Antibody Fv design against a STAS/SEC14 domain-containing protein from Candidatus Lokiarchaeota

Target sequence: MKRGNQYYSVEADQEKNRVHFVMQGTIPDVETISNFEPDWHTTVGELKSGFTILGDLSKCAPLPEDVEALNQQVQGWLMQQGCSKVAQLVGDLNVMSQVNSFAERSGMKNVLRAFNIRRTAEMWLDMK

Starting Fv, numbered sequentially along each chain: VH: EVQLVESGGGLVQPGGSLRLSCAASEFTISSNPMSWVRQAPGKGLEWVSVIFLFLSKSYADSVKGRFTISRDSSKNTLYLQMNSLRAEDTAVYYCARENGANGLDYWGQGTLVTVSS VL: DIQMTQPPSPLFASVGDRVTITCRASQSTGYGVAWYQQKPGKAPKLLIYKADNLGSGVPSRFSGSGSETEFTLTISSLQPDDFATYYCQQSGNTQYTFGQGTKVEIK

Modelled complex:
Amino acid sequence: MKRGNQYYSVEADQEKNRVHFVMQGTIPDVETISNFEPDWHTTVGELKSGFTILGDLSKCAPLPEDVEALNQQVQGWLMQQGCSKVAQLVGDLNVMSQVNSFAERSGMKNVLRAFNIRRTAEMWLDMK
Amino acid sequence: EVQLVESGGGLVQPGGSLRLSCAASEFTISSNPMSWVRQAPGKGLEWVSVIFLFLSKSYADSVKGRFTISRDSSKNTLYLQMNSLRAEDTAVYYCARENGANGLDYWGQGTLVTVSS
Amino acid sequence: DIQMTQPPSPLFASVGDRVTITCRASQSTGYGVAWYQQKPGKAPKLLIYKADNLGSGVPSRFSGSGSETEFTLTISSLQPDDFATYYCQQSGNTQYTFGQGTKVEIK
């Protein structure tokens, strides 16, 4: 079941044990995405520990501080719920390099990785 | 052992207000979604409200606009502010902790709220 | 709201019986159903979460099954301790509605 609004969506893929996540457009504030946290919670409830996330942010403008803080807090919670890998599709090669450098330097290269091609992200999530 | 202790119940007139508290021990209250569930005497369970980890809250239609769920992390305590109380709000009110998979795995003993003239 | 409907109370049974209680949702909940046991004067106890996962410390004679709109709690061999009221609860959305409850009584 796909949950969200015009700015984001989350959908459980039980066959792959994966969340398909999209953020897009220019999100003005946390009130615009007031169901973001519950939608993630309910969607993850349909999956098993060890689930992966394919996040498509390639059409998303930079997030305001409050929205970014909420997204970071939800990401921390997702790791506590047994998320094993996150592939992040981005539209900017500088953003991709920044995410991948952060993952490398923080010891998270096996858990978090940015891509600019969906198929490559899916192949990485399918490994192991 | 996780423990939840409700307090603040009592007798109140219709139209009145009451604040329930739920003190948590052995876990940090902001680490799990928390719910209020009520049970009228001789009746079934009715979910009332949930607060998620950050900004999100949800309410049953029967209490929307009248009840407010909140928490104070410094006191490790969940609250339910109940305004504009009605006779049909008479119930035992439980607080409950959600596990990471949408089950209410720990419950308090409940606190009785009686709304009567 | 997603409405959760259980069979009317009481459900009469004897020790040793296989007991099934069905819960129907008015809309799909995915796997988002939990089952609770409640005895008079006590708080409910979680039995099953996510349709088929056994709660901590719950005896293996309890099991859950189902998805989408139809869910079943099964007690494989009823014990004296199992005479109680059983509730289903949905979490397919953030309106965590309960069924009306089914009381299992001695035949």

All structures and binding effects described here were computed, not measured.

Relative to the starting design, heavy-chain F52H with light-chain G92Q made a far poorer predicted binder. Heavy-chain Phe52 had packed against the target's Glu37, Pro38 and His41, while light-chain Gly92 only grazed its Arg3 and Thr42. The variant could not be placed reliably on the target, leaving the effect of each change unclear.

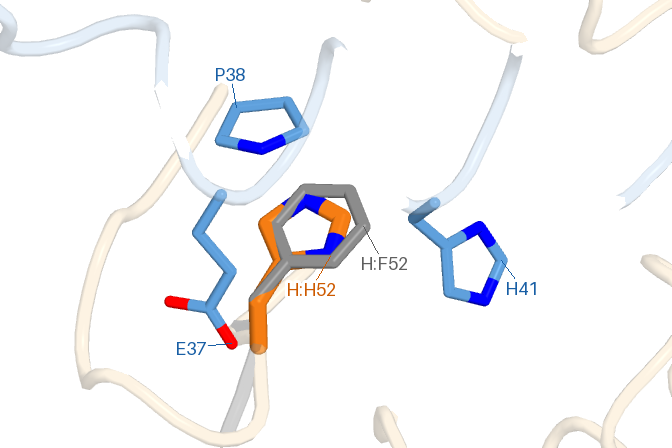
Heavy-chain F52H, laid onto the earlier pose near target Glu37, Pro38 and His41, with the old side chain gray, the new one orange and target residues blue. Only one of the repeated predictions is pictured each time, with dashes for its possible hydrogen bonds; only those that persist from model to model count as bonds in the text.

Heavy-chain L55W with light-chain K50L sharply lowered predicted affinity. Leu55 had rested against target Val30, and Lys50 had packed on target Gly45 and hydrogen-bonded to the Leu47 backbone. Tryptophan adds considerable bulk and leucine has no side-chain donor, so either could have hurt. No dependable pose emerged.

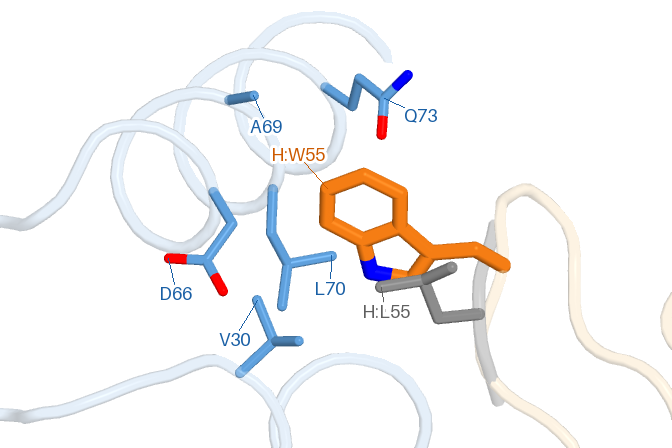
Heavy-chain L55W among target Val30, Asp66, Ala69, Leu70 and Gln73.

Modelling heavy-chain F54N/N102L suggested much poorer binding. Phe54 had lain against the target's Glu37, Gln73 and Val74, with a backbone hydrogen bond to Glu37, and Asn102 had hydrogen-bonded to target His41. The pose became uncertain, plausibly because the variant gave up both an aromatic surface and a polar partner.

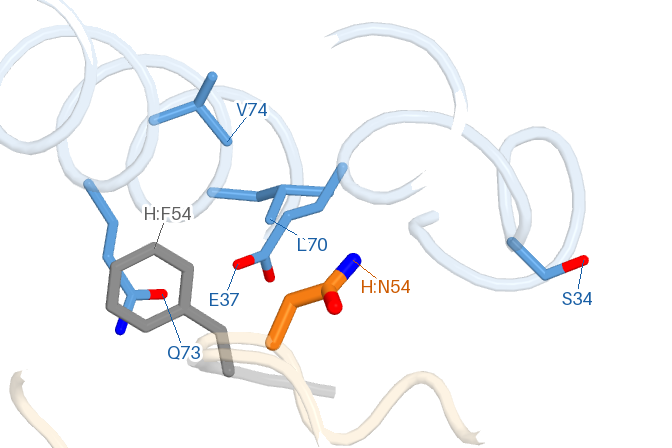
Heavy-chain F54N near target Ser34, Glu37, Leu70, Gln73 and Val74.

With heavy-chain F52Y/L55V, the computed outcome was an improvement, and this became the best design so far. Tyr52 kept the ring packing on target Glu37, Pro38 and His41. Val55 gave up leucine's contact with target Val30 but made a backbone hydrogen bond to Glu37. Heavy-chain Phe54 shifted its packing from target Glu37 and Val74 to Ala69, heavy-chain Ala101 gained a backbone bond to target Gln81, and light-chain Tyr31 reached target Glu46. The Fv seemed to have settled differently, though neither change could be credited alone.

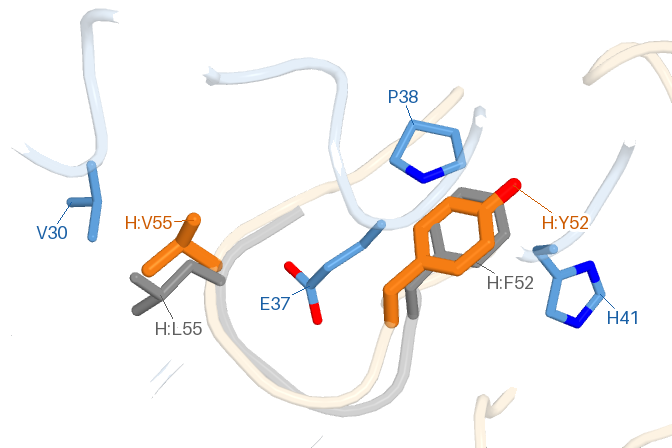
Heavy-chain F52Y/L55V beside target Val30, Glu37, Pro38 and His41.

Heavy-chain Y52P with light-chain G92Y greatly weakened predicted affinity compared with this new best, and left no trustworthy pose. Proline removed the ring lying on target Glu37, Pro38 and His41 and would also constrain the backbone. Tyrosine added bulk where glycine had hardly met the target. Their effects could not be separated here.

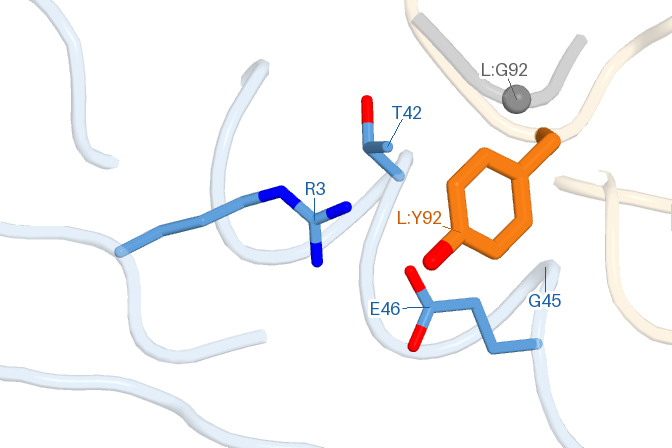
Light-chain G92Y, laid onto the earlier pose near target Arg3, Thr42, Gly45 and Glu46.

Against the best design so far, heavy-chain G100L with light-chain Y31N made a poorer predicted binder. Leu100 gained a backbone hydrogen bond to target Gln81, which glycine had only brushed. However, Tyr31 had covered the target loop at Glu46, Leu47 and Lys48, whereas the shorter Asn31 merely skimmed Gly45 and Glu46. Light-chain Asp52 also lost its salt bridge to target Lys48. The weaker hold on that loop probably outweighed the new bond.

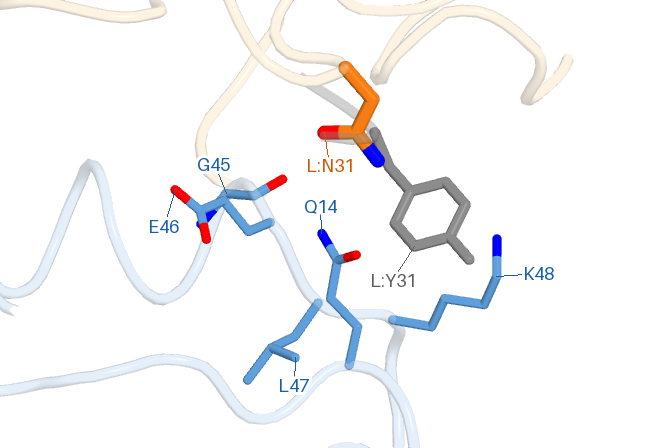
Light-chain Y31N near target Gln14, Gly45, Glu46, Leu47 and Lys48.

Heavy-chain Y52H, on its own, lowered predicted affinity steeply and yielded no reliable pose. Histidine is aromatic, but smaller and more polar than tyrosine or phenylalanine. The surface formed by target Glu37, Pro38 and His41 therefore appeared to need a larger, more hydrophobic ring, consistent with the earlier histidine and proline variants.

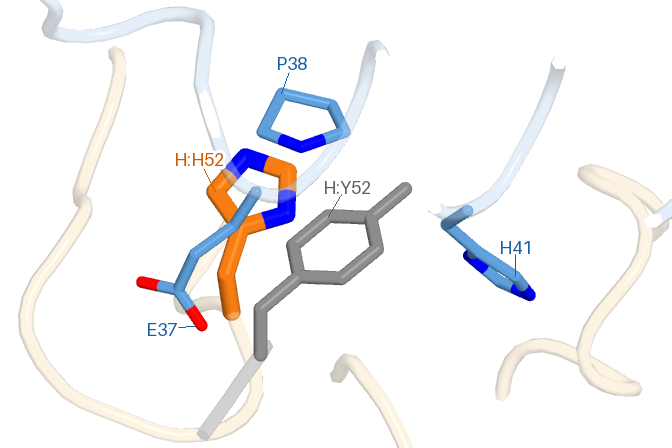
Heavy-chain Y52H beside target Glu37, Pro38 and His41.

Calculations on light-chain Y31E/G92D pointed to far poorer binding. Glu31 lost tyrosine's packing on the target loop, making only glancing contact with Gln14 and Glu46, while Asp92 remained as peripheral as glycine. Both placed negative charge near target Glu46, which may have repelled them. Heavy-chain Phe54 returned to its earlier packing, and hydrogen bonds from heavy-chain Ala101 to target Gln81 and from light-chain Lys50 to the target's Val44 backbone disappeared.

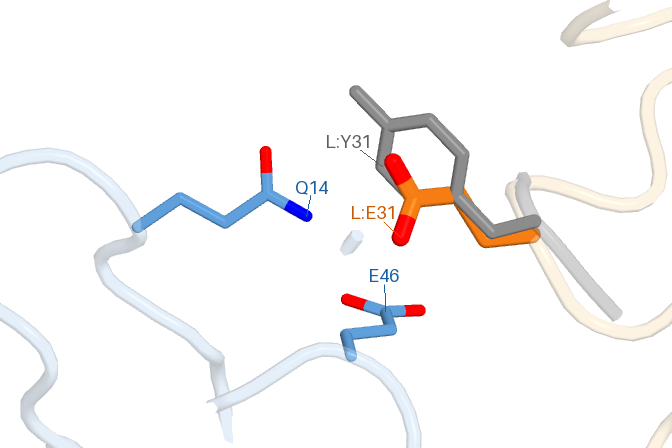
Light-chain Y31E near target Gln14 and Glu46, with the old binder laid onto the new pose.

For light-chain G32T, the predicted result was an improvement, and it was carried forward. Glycine had scarcely reached target Gly45, whereas threonine packed against it. A target glycine leaves backbone exposed, which a compact side chain can approach closely. The effect seemed to spread across the Fv: heavy-chain Ser30 gained a backbone hydrogen bond to target Gln73, and heavy-chain Ala101 gained one to target His41 and packed on Trp77.

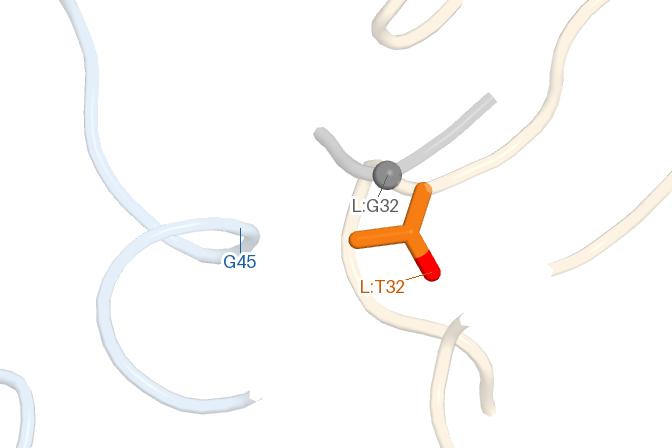
Light-chain G32T beside target Gly45.

Heavy-chain S30Y with light-chain Y96N weakened modelled affinity severely. Ser30's backbone bond to target Gln73 was lost, as were Tyr96's hydrogen bond and packing with target His41, and neither replacement held a steady contact. Heavy-chain Phe54 and Ala101 and light-chain Lys50 also lost contacts, suggesting a general loosening that could have begun at either site.

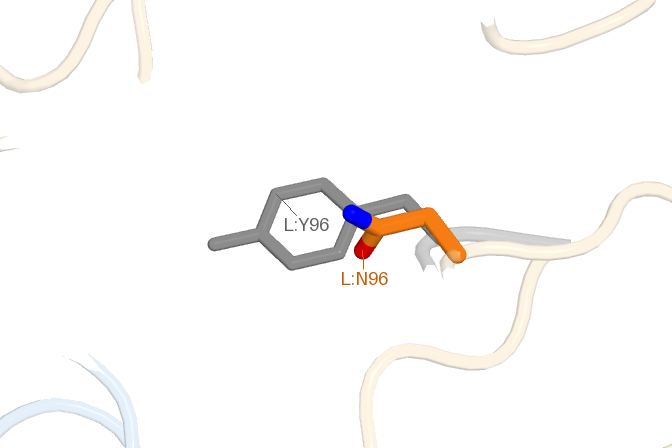
Light-chain Y96N, with the old binder laid onto the new pose and no target residue close enough to draw.

Compared with the best design so far, heavy-chain N99K with light-chain G92Y made a better predicted binder, and both changes were kept. Lys99, like asparagine, stayed at the fringe of target Gln81. Tyr92 packed on target Thr42 and Glu46, hydrogen-bonded to Arg3 and Glu46, and bonded through its backbone to Thr42, although light-chain Thr32 lost its packing on target Gly45. A ring with a polar tip suited this mixed surface and was the likelier source of the gain, but it was never tested alone. Its earlier poor showing may have reflected the accompanying heavy-chain Pro52.

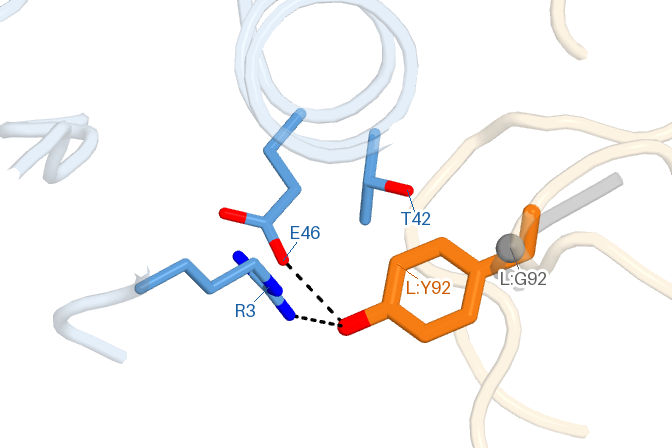
Light-chain G92Y among target Arg3, Thr42 and Glu46.

Heavy-chain P33E/L53W greatly lowered predicted affinity. Glu33 hydrogen-bonded to target His41 and Trp77, which proline had only grazed. Trp53 kept leucine's backbone bond to target Glu37 and its packing on Gln73, Val74 and Trp77, adding packing on Glu37 and Trp40. Heavy-chain Ser30 lost its bond to target Gln73, but contacts mostly grew and did not explain the decline. Burying a charge or crowding the site may have been costly.

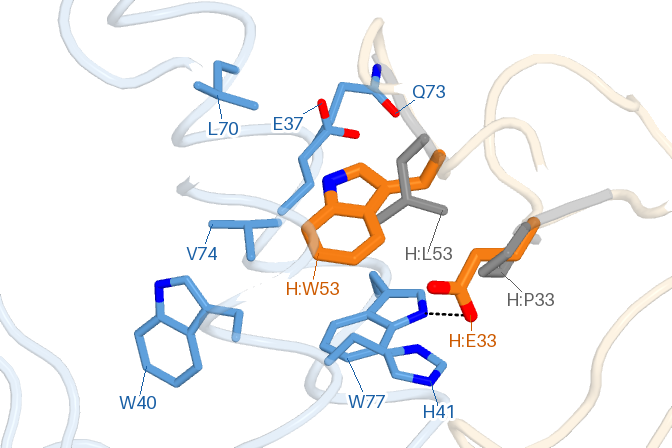
Heavy-chain P33E/L53W among target Glu37, Trp40, His41, Leu70, Gln73, Val74 and Trp77.

Modelling light-chain K50L alone indicated much poorer binding. Lys50 had packed on target Gly45 and hydrogen-bonded to the backbone of Val44 and Leu47, while leucine made no lasting contact. Heavy-chain Ala101 also lost its packing on target His41. Lysine's long reach and amino group likely suited the exposed backbone carbonyls, and losing them could also account for the earlier L55W/K50L pairing across the two chains.

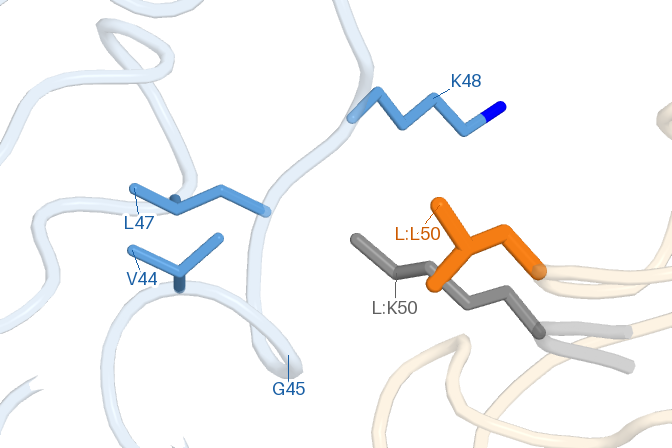
Light-chain K50L near target Val44, Gly45, Leu47 and Lys48.

With heavy-chain S31F/L53V, predicted binding was essentially unchanged, and the variant was not adopted. Phe31 gained a backbone hydrogen bond to target Gln80, which serine had only brushed, but its ring found no packing. Val53 preserved leucine's contacts with target Glu37, Gln73, Val74 and Trp77, suggesting that a smaller aliphatic side chain sufficed.

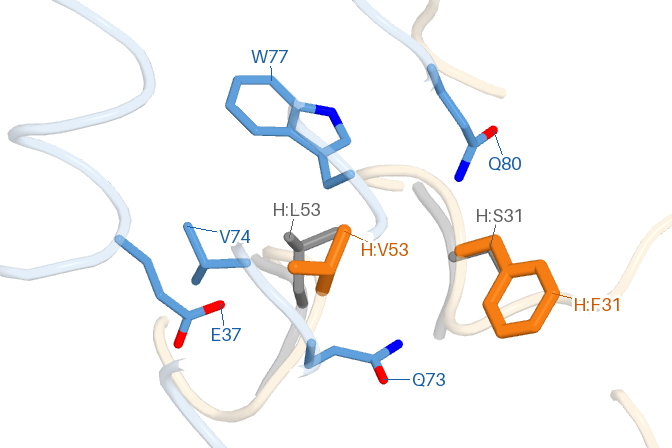
Heavy-chain S31F/L53V near target Glu37, Gln73, Val74, Trp77 and Gln80.

The best design overall carried heavy-chain F52Y/L55V/N99K and light-chain G32T/G92Y. It was predicted to bind far better than the starting Fv, with a confidently modelled interface.

Final sequence: VH: EVQLVESGGGLVQPGGSLRLSCAASEFTISSNPMSWVRQAPGKGLEWVSVIYLFVSKSYADSVKGRFTISRDSSKNTLYLQMNSLRAEDTAVYYCAREKGANGLDYWGQGTLVTVSS VL: DIQMTQPPSPLFASVGDRVTITCRASQSTGYTVAWYQQKPGKAPKLLIYKADNLGSGVPSRFSGSGSETEFTLTISSLQPDDFATYYCQQSYNTQYTFGQGTKVEIK

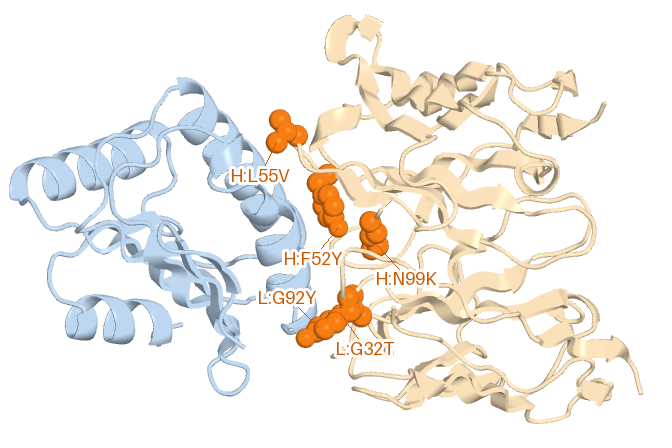
The final complex, with the target pale blue, the binder pale orange and side chains that differ from the start as orange spheres.

The predictions favored a firm hold on the target helix bearing Glu37, Pro38 and His41. This called for tyrosine or phenylalanine at heavy-chain 52, with the backbone of heavy-chain 53 to 56 bonding to target Glu37. Target His41 was met by hydrogen bonds from heavy-chain Glu98, the heavy-chain Ala101 backbone and light-chain Tyr96. On the neighboring target helix, from Ala69 to Trp77, the favored designs used a modest aliphatic residue at heavy-chain 53 and phenylalanine at 54.

In the light chain, the predictions favored lysine at 50 and threonine at 32 for the target backbone from Val44 to Leu47, with tyrosines at 31 and 92 around target Glu46. The clearest changes to avoid were histidine at heavy-chain 52 and leucine at light-chain 50, each damaging alone. Proline at heavy-chain 52, shorter polar replacements for the other contacting rings, acids near target Glu46, and heavy-chain Glu33 with Trp53 were also disfavored, though only tested in pairs.